User: The target is a DUF218 domain-containing protein from Pseudoalteromonas.

Target sequence: MVVVLGAPNDRFGKLSDIARARGEYAAELYHRLSSQGQTHVLCTGGFGEHFNQSPWAHSALQQQYLITQGVERKALLAPTMSRFTFEDALLSQPVLASHAKACLHIVTSGFHLARVASIFDALYSQYRRTYHGCKTPVSACQYQALLVHERKVMARELCNIAAWRAGN

Starting nanobody, numbered sequentially along the chain: QVQLVESGGGLVQPGGSLRLSCAASGFTFSDYAFNWYRQVPGQGLEWVTSITTSGKTRYADSVKGRFTVSRDNPKSTVSLQMNSLKPEDTGVYYCMAVHDYLVGNDHWGQGTQVTVSS

Predicted starting complex, target first:
């Protein structure tokens, strides 16, 4: 099972370099895994003012990109309409529960990996998980800004996880 | 009117070569990636190769090193050079066009038959 986490696209539906890098990594992983057995791909991401203002859900745009990389349409699971990273994990639970107990290959970017792992370790503790942080095709300056943002939001995310655990 | 027309199929001996062509019309060719699929007798469709809008290629393990996909944007054609053909390569080969980012129906050709037999 491959899970591809959403990243920004422009208002015309053009994936960012970050989203394309995740898609390319996920396609390569899919082709490697599918040689060993049936492999499905779940794309995450719906709409959001700072994320996706196009007429299509981000997950649908990523699915289109995966098809350009040779991922078969029948391998694509019903996408999730998540607005942010915690929802990527939460809204994916019903979709993933309907499939065999497969290893989850979670694809994101290297800068985002720590926060993604914290969320999925909590919500998917019963699944075998492998986390993949792909290269981030941005300038060094832009990369540092991404790291600063991740540090700023991590404490809030840990609180979100704790609140979820209290209610479950 | 969107059209994809495959050609170049035929009967060939094991170890031989064929060159398939996919002629495209009715859309902006440079905005589309292309896949080759094959329908193997008694099986479903199998992905063979992809070529992106930027010309990046991917191959199924079963054809890697033997097949080469290329595109000619001025001529609106995609080509599949198939070398060292095996009986397992027998099938109907379909060209398929996918827009780089606009979500919509995929465009499929009618297919061309490739038969590898002694």
């Amino acid at each position: 099972m491959v899970v591809v986490l959403g990243a920004p696209n422009d208002r015309f539906g053009k994936l960012s370099d970050i989203a394309r890098a995740r898609g390319e990594y996920a396609a390569e992983l899919y082709h490697r895994l599918s040689s060993q057995g049936q492999t499905h791909v779940l794309c995450t991401g719906g709409f959001g003012e700072h994320f996706n203002q196009s007429p299509w859900a981000h997950s649908a745009l990523q699915q289109q990109y995966l098809i350009t990389q040779g991922v078969e349409r029948k391998a694509l699971l019903a996408p999730t309409m998540s607005r942010f990273t915690f929802e990527d994990a939460l809204l994916s639970q019903p979709v993933l529960a309907s499939h065999a107990k497969a290893c989850l290959h979670i694809v994101t970017s290297g800068f985002h990996l720590a926060r993604v792992a914290s969320i999925f370790d909590a919500l998917y503790s019963q699944y075998r998980r492998t986390y993949h942080g792909c290269k981030t095709p941005v300038s060094a300056c832009q990369y540092q800004a991404l790291l600063v943002h991740e540090r700023k939001v991590m404490a809030r995310e840990l609180c979100n996880i704790a609140a979820w655990r209290a209610g479950n | 009117q969107v059209q994809l027309v495959e050609s170049g199929g035929g009967l060939v001996q094991p170890g031989g070569s064929l060159r398939l062509s996919c002629a495209a019309s009715g859309f902006t060719f440079s905005d589309y990636a292309f896949n080759w699929y094959r329908q193997v007798p008694g099986q479903g469709l199998e992905w063979v190769t992809s070529i992106t809008t930027s010309g990046k290629t991917r191959y199924a393990d079963s054809v890697k090193g033997r097949f080469t996909v290329s595109r000619d944007n001025p001529k609106s054609t995609v080509s599949l050079q198939m070398n060292s053909l095996k009986p397992e390569d027998t099938g109907v080969y379909y060209c398929m066009a996918v827009h780089d980012y606009l979500v919509g129906n995929d465009h499929w050709g009618q297919g061309t038959q490739v038969t590898v037999s002694s």

Model: All structures and binding changes here come from a model's predictions for each variant, not from measurements.

User: The first step mutates N to I at position 35, in the binder's CDR1. What happens?

Model: This is predicted to diminish binding. N35 hydrogen-bonds to the backbone of target I67, whereas isoleucine has no polar group to do so and only grazes target I67 and T68.

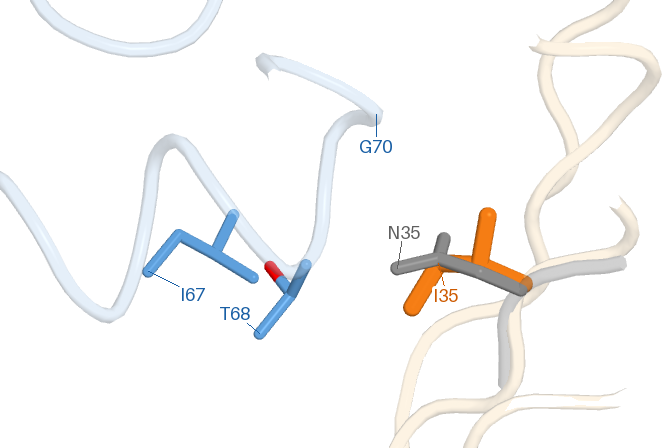
N to I at position 35, with the old side chain gray, the new one orange, and target I67, T68 and G70 blue. Here and below, any dashes link polar atoms that lie close in one sampled model; only those that persist from model to model count as bonds in the text.

User: What about H to E at position 99, in CDR3?

Model: The mutation is predicted to be damaging. The hydrogen bond to target Q64 survives, since it uses the binder's backbone. However, binder V103 loses its packing against target W56, which may account for the decline.

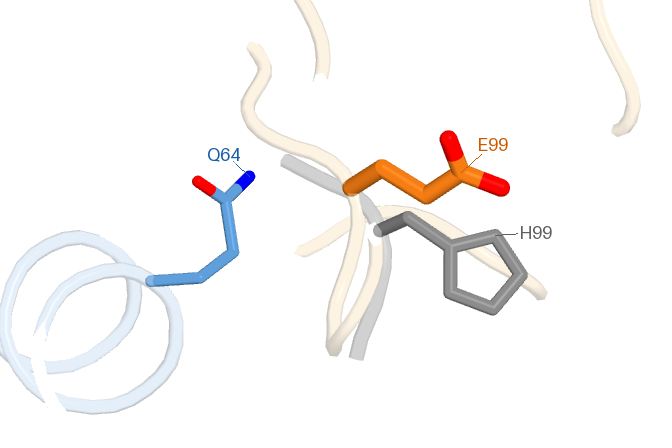
H to E at position 99, beside target Q64.

User: And R to Y at position 58, in CDR2?

Model: Binding is predicted to diminish. Tyrosine keeps the hydrogen bond and packing with target Q69, but gives up arginine's hydrogen bond to the backbone of target E24. Linking both helical residues appears to matter.

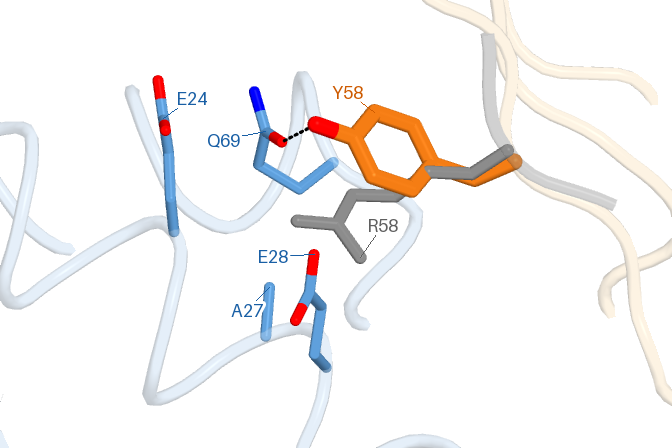
R to Y at position 58, with target E24, A27, E28 and Q69.

User: How does V to E at position 98, in CDR3, fare?

Model: It is predicted to be severely damaging. V98 rests against target I67 and T68, and with glutamate the binder has no reliable placement. Burying a charge against this largely nonpolar patch is probably costly.

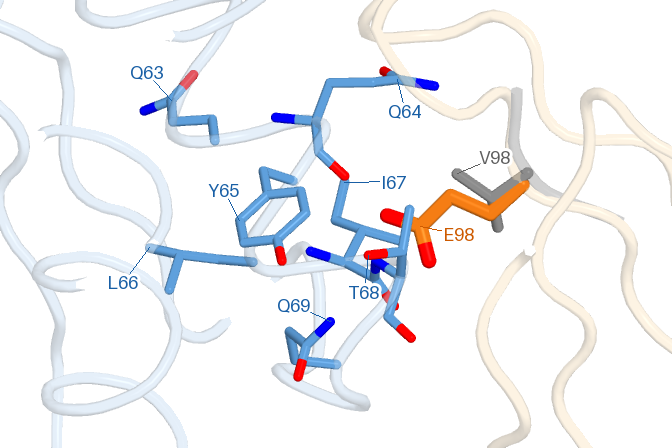
V to E at position 98, overlaid on the earlier pose, with target Q63 through Q69.

User: What does H to Y at position 99 do?

Model: It is predicted to diminish binding sharply. H99 bonds through its backbone to target Q64, which tyrosine could also do in principle, yet no dependable complex emerges. The contacts do not explain this.

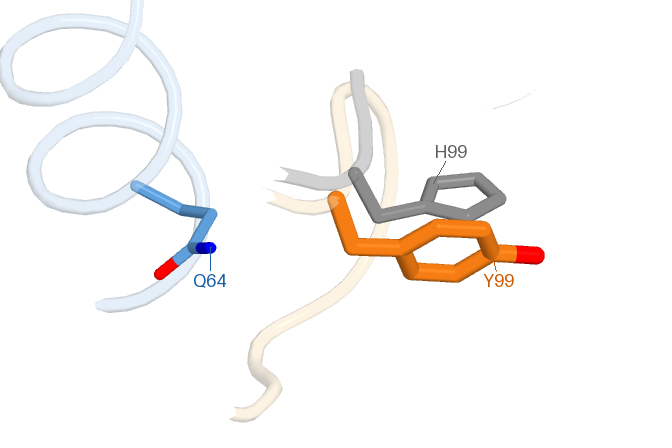
H to Y at position 99, next to target Q64.

User: Suppose D goes to N at position 106, in CDR3?

Model: That is predicted to boost binding, and the variant becomes the working design. D106 forms a salt bridge with target R73, while N106 instead hydrogen-bonds to target Q64. The backbone of binder G104 gains a bond to Q64 as well. The neutral amide may help the loop settle around that glutamine, outweighing the lost charge pair.

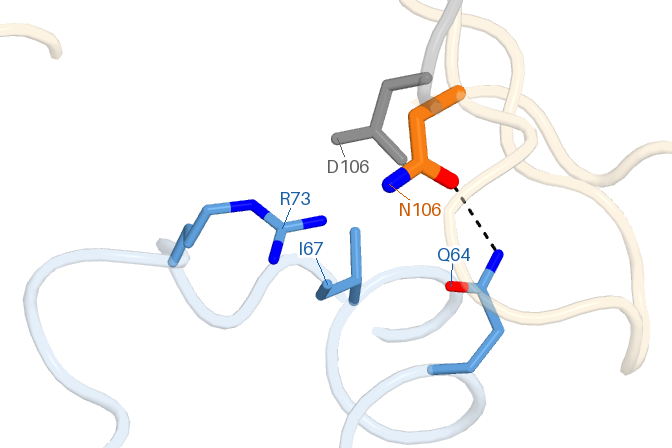
D to N at position 106, with target Q64, I67 and R73.

User: On this background, what comes of R to Y at position 58?

Model: Here it is predicted to be highly damaging. In the working design, R58 hydrogen-bonds to target Q69 and the E24 backbone, and forms a salt bridge with target E28. The tyrosine variant cannot be placed with confidence, perhaps because it lacks arginine's charge and flexible reach.

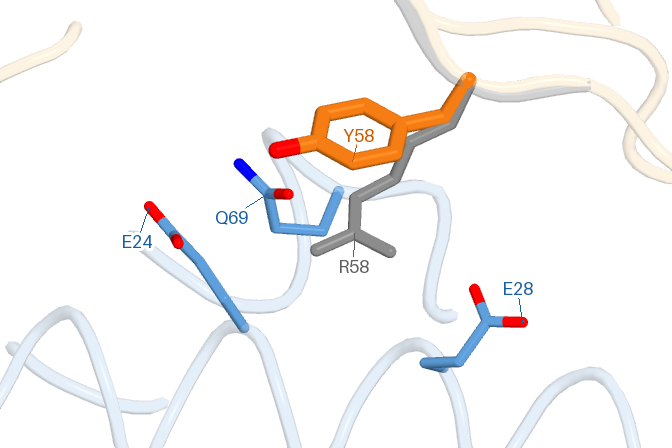
R to Y at position 58, overlaid on the earlier pose, with target E24, E28 and Q69.

User: And N to T at position 106?

Model: Predicted binding diminishes greatly. N106 hydrogen-bonds to target Q64, but with threonine the binding arrangement is uncertain. The shorter, branched side chain may be unable to reproduce that bond.

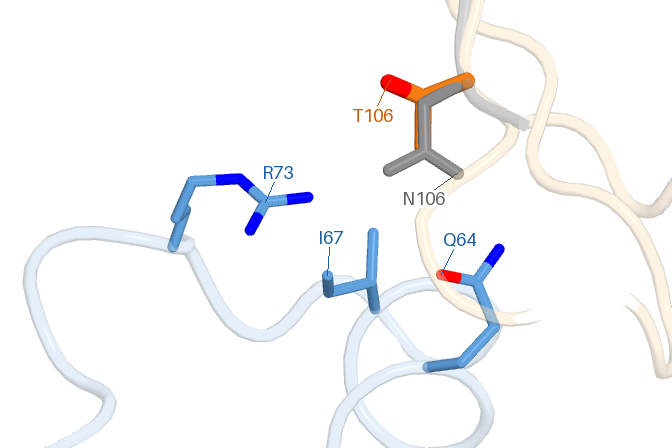
N to T at position 106, overlaid on the earlier pose, with target Q64, I67 and R73.

User: What follows from N to Y at position 35?

Model: This step is predicted to be very damaging. The small amide that bonds to the target's I67 backbone gives way to a large ring, and no convincing complex forms in the model. Crowding is a plausible cause.

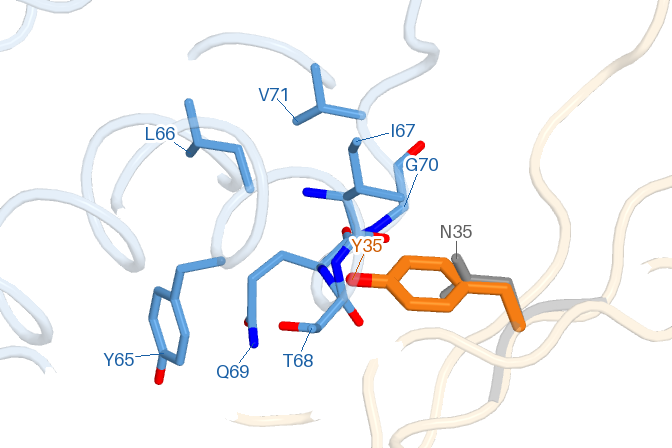
N to Y at position 35, overlaid on the earlier pose, with target Y65 through V71.

User: How about V to A at position 98?

Model: The mutation is predicted to be advantageous, and it joins N106 in the working design. Alanine sits against target I67 and T68, as valine does. Elsewhere, binder D100 gains a salt bridge with target R20, while binder L102 loses its backbone hydrogen bond to target Q64. The smaller side chain may let CDR3 shift while keeping its nonpolar contact.

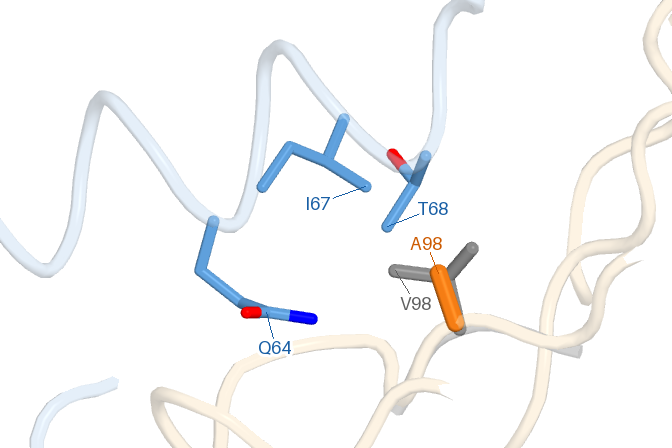
V to A at position 98, with target Q64, I67 and T68.

User: What is the effect of N to Q at position 106?

Model: It is predicted to diminish binding substantially. The longer amide loses the bond to target Q64 and only brushes target I67 and R73. Binder Y37 also stops packing against target E72, and binder A98 against target I67.

New contacts do appear: binder N35 bonds to the target's T68 backbone, binder S50 meets target Q69, and the backbone of binder N105 bonds to target Q64. They apparently cannot make up for the losses.

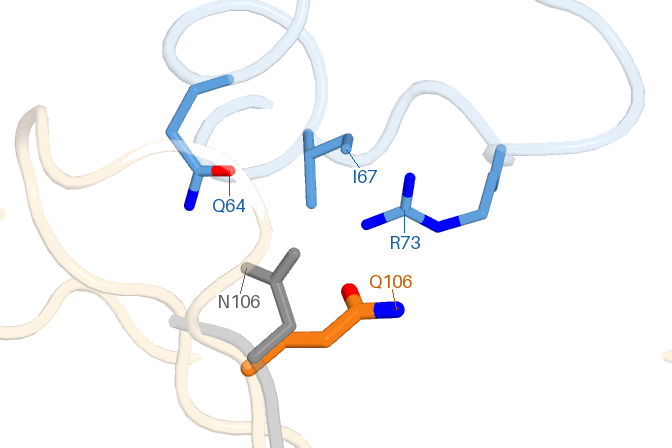
N to Q at position 106, with target Q64, I67 and R73.

User: And S to Q at position 50, in CDR2?

Model: That is predicted to be severely damaging. In the working design, S50 makes only light contact with target T68, Q69 and G70, and glutamine leaves the binder without a trustworthy position. There may be too little room for a longer side chain.

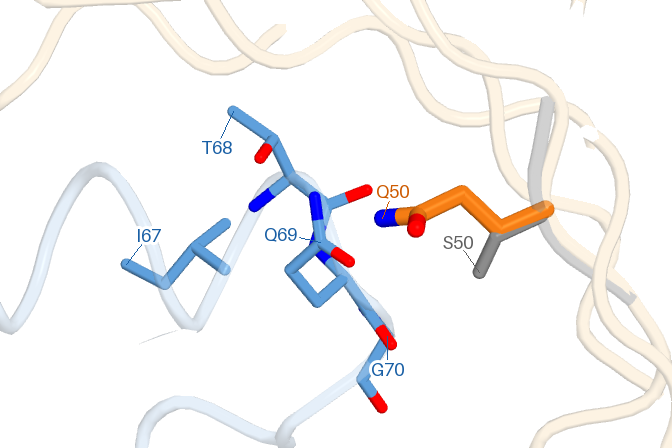
S to Q at position 50, overlaid on the earlier pose, with target I67 through G70.

User: What happens with N to Y at position 105, in CDR3?

Model: It is predicted to be tolerated, with binding essentially unchanged. Either residue merely skims target Q64, suggesting that this side chain contributes little. Binder M96 gains packing against target I67 without a clear benefit, and the working design keeps N105.

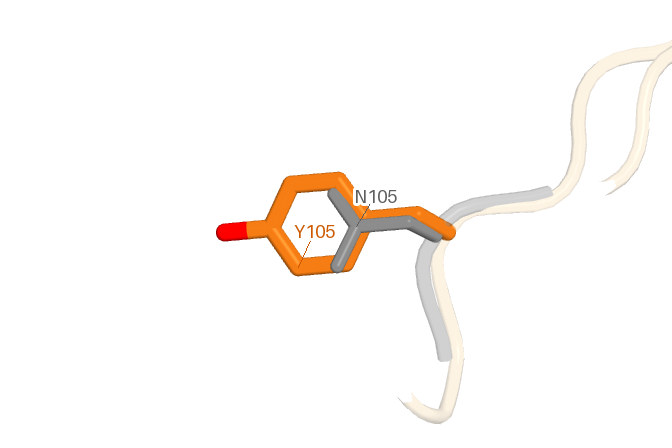
N to Y at position 105, with no target residue near enough to be drawn.

User: And V to P at position 103, also in CDR3?

Model: The predicted effect is neutral, so V103 stays. Proline is also compact and nonpolar, and it covers the same target residues, W56, A60 and L61. The salt bridge between binder D100 and target R20 disappears, which suggests that this pair is not essential.

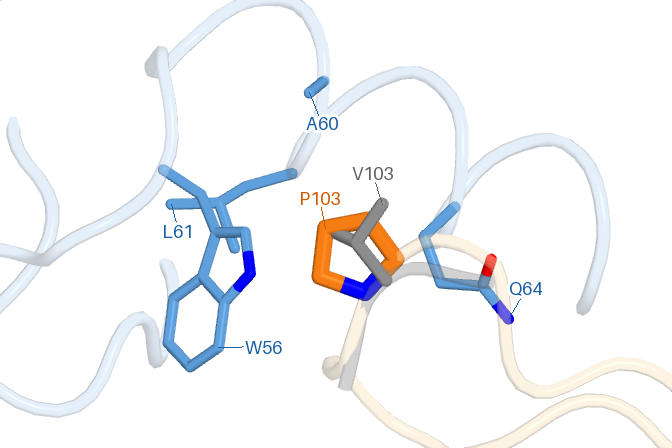
V to P at position 103, with target W56, A60, L61 and Q64.

User: How does A to L at position 98 turn out?

Model: Binding is predicted to diminish steeply. Alanine fits against target I67 and T68, whereas leucine yields no reliable bound structure. Since alanine also outperforms valine, the likely limit is space.

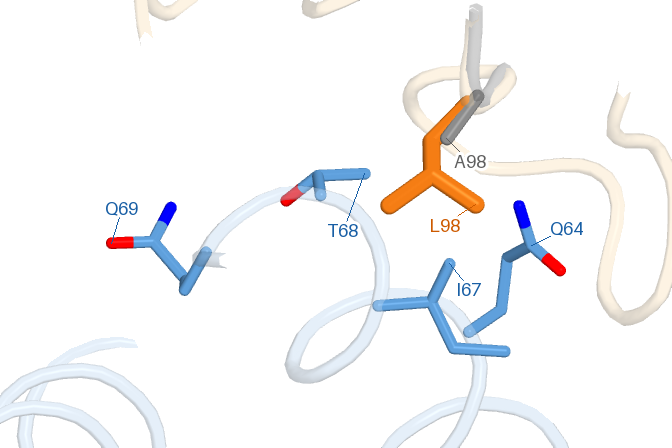
A to L at position 98, overlaid on the earlier pose, with target Q64, I67, T68 and Q69.

User: What about N to T at position 35?

Model: This is predicted to be strongly damaging. Threonine loses the hydrogen bond to the target's I67 backbone and lies only loosely against target I67, T68 and G70. Binder R58 also loses its bond to target Q69. Polarity alone seems insufficient without asparagine's reach and shape.

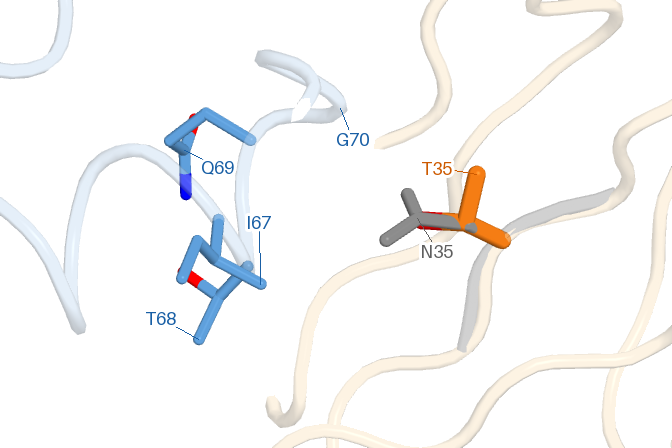
N to T at position 35, with target I67 through G70.

User: And R to T at position 58?

Model: The mutation is predicted to diminish binding greatly. R58 hydrogen-bonds to target Q69 and the E24 backbone while lying against target E28. The threonine variant has no well-defined placement, probably because its side chain is too short to span these residues.

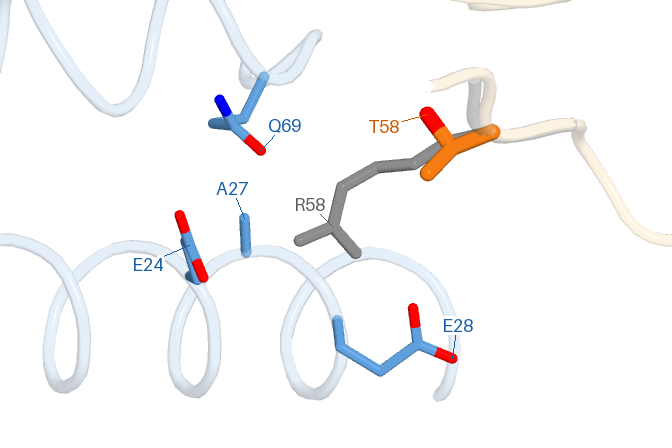
R to T at position 58, overlaid on the earlier pose, with target E24, A27, E28 and Q69.

User: Which design comes out best overall?

Model: It is the one carrying D to N at position 106 and V to A at position 98. Together, these mutations are predicted to boost binding greatly over the start, and the modelled interface is confident.

Final sequence: QVQLVESGGGLVQPGGSLRLSCAASGFTFSDYAFNWYRQVPGQGLEWVTSITTSGKTRYADSVKGRFTVSRDNPKSTVSLQMNSLKPEDTGVYYCMAAHDYLVGNNHWGQGTQVTVSS

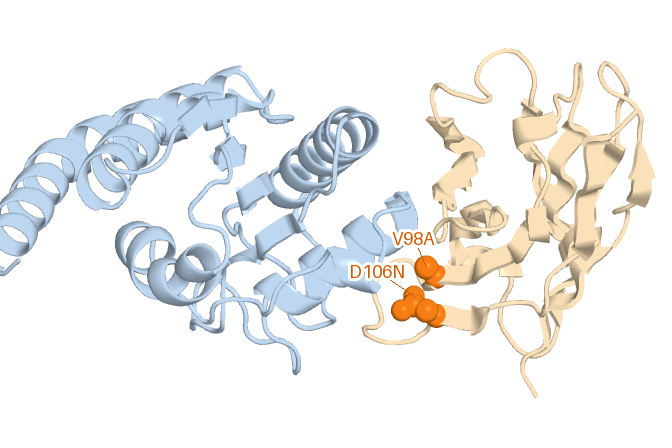
The whole final complex, with the target pale blue, the binder pale orange, and the mutated side chains A98 and N106 as orange spheres.

User: What does this target want from a binder?

Model: The predictions favor a close fit along the target helix bearing Q64, I67, T68 and Q69. Target Q64 takes hydrogen bonds from binder N106 and the backbones of H99 and G104. Asparagine is preferred at binder position 106 over aspartate, threonine or glutamine. It is also preferred at position 35, where it bonds to the target's I67 backbone, over isoleucine, threonine or tyrosine. Position 98 does best with small, nonpolar alanine, and position 58 with arginine, which links target Q69 to E24 and E28.

Around this core, position 103 accepts valine or proline against target W56, A60 and L61. Binder A33, Y37, W47, Y101 and L102 add packing, and binder K56 and D100 pair with target E24 and R20, though none of these is mutated.

The predictions argue against bulk or negative charge at position 98, a long side chain such as glutamine at 50, and tyrosine or threonine at 58. They also favor keeping H99 over glutamate or tyrosine, even though its hydrogen bond uses only the backbone.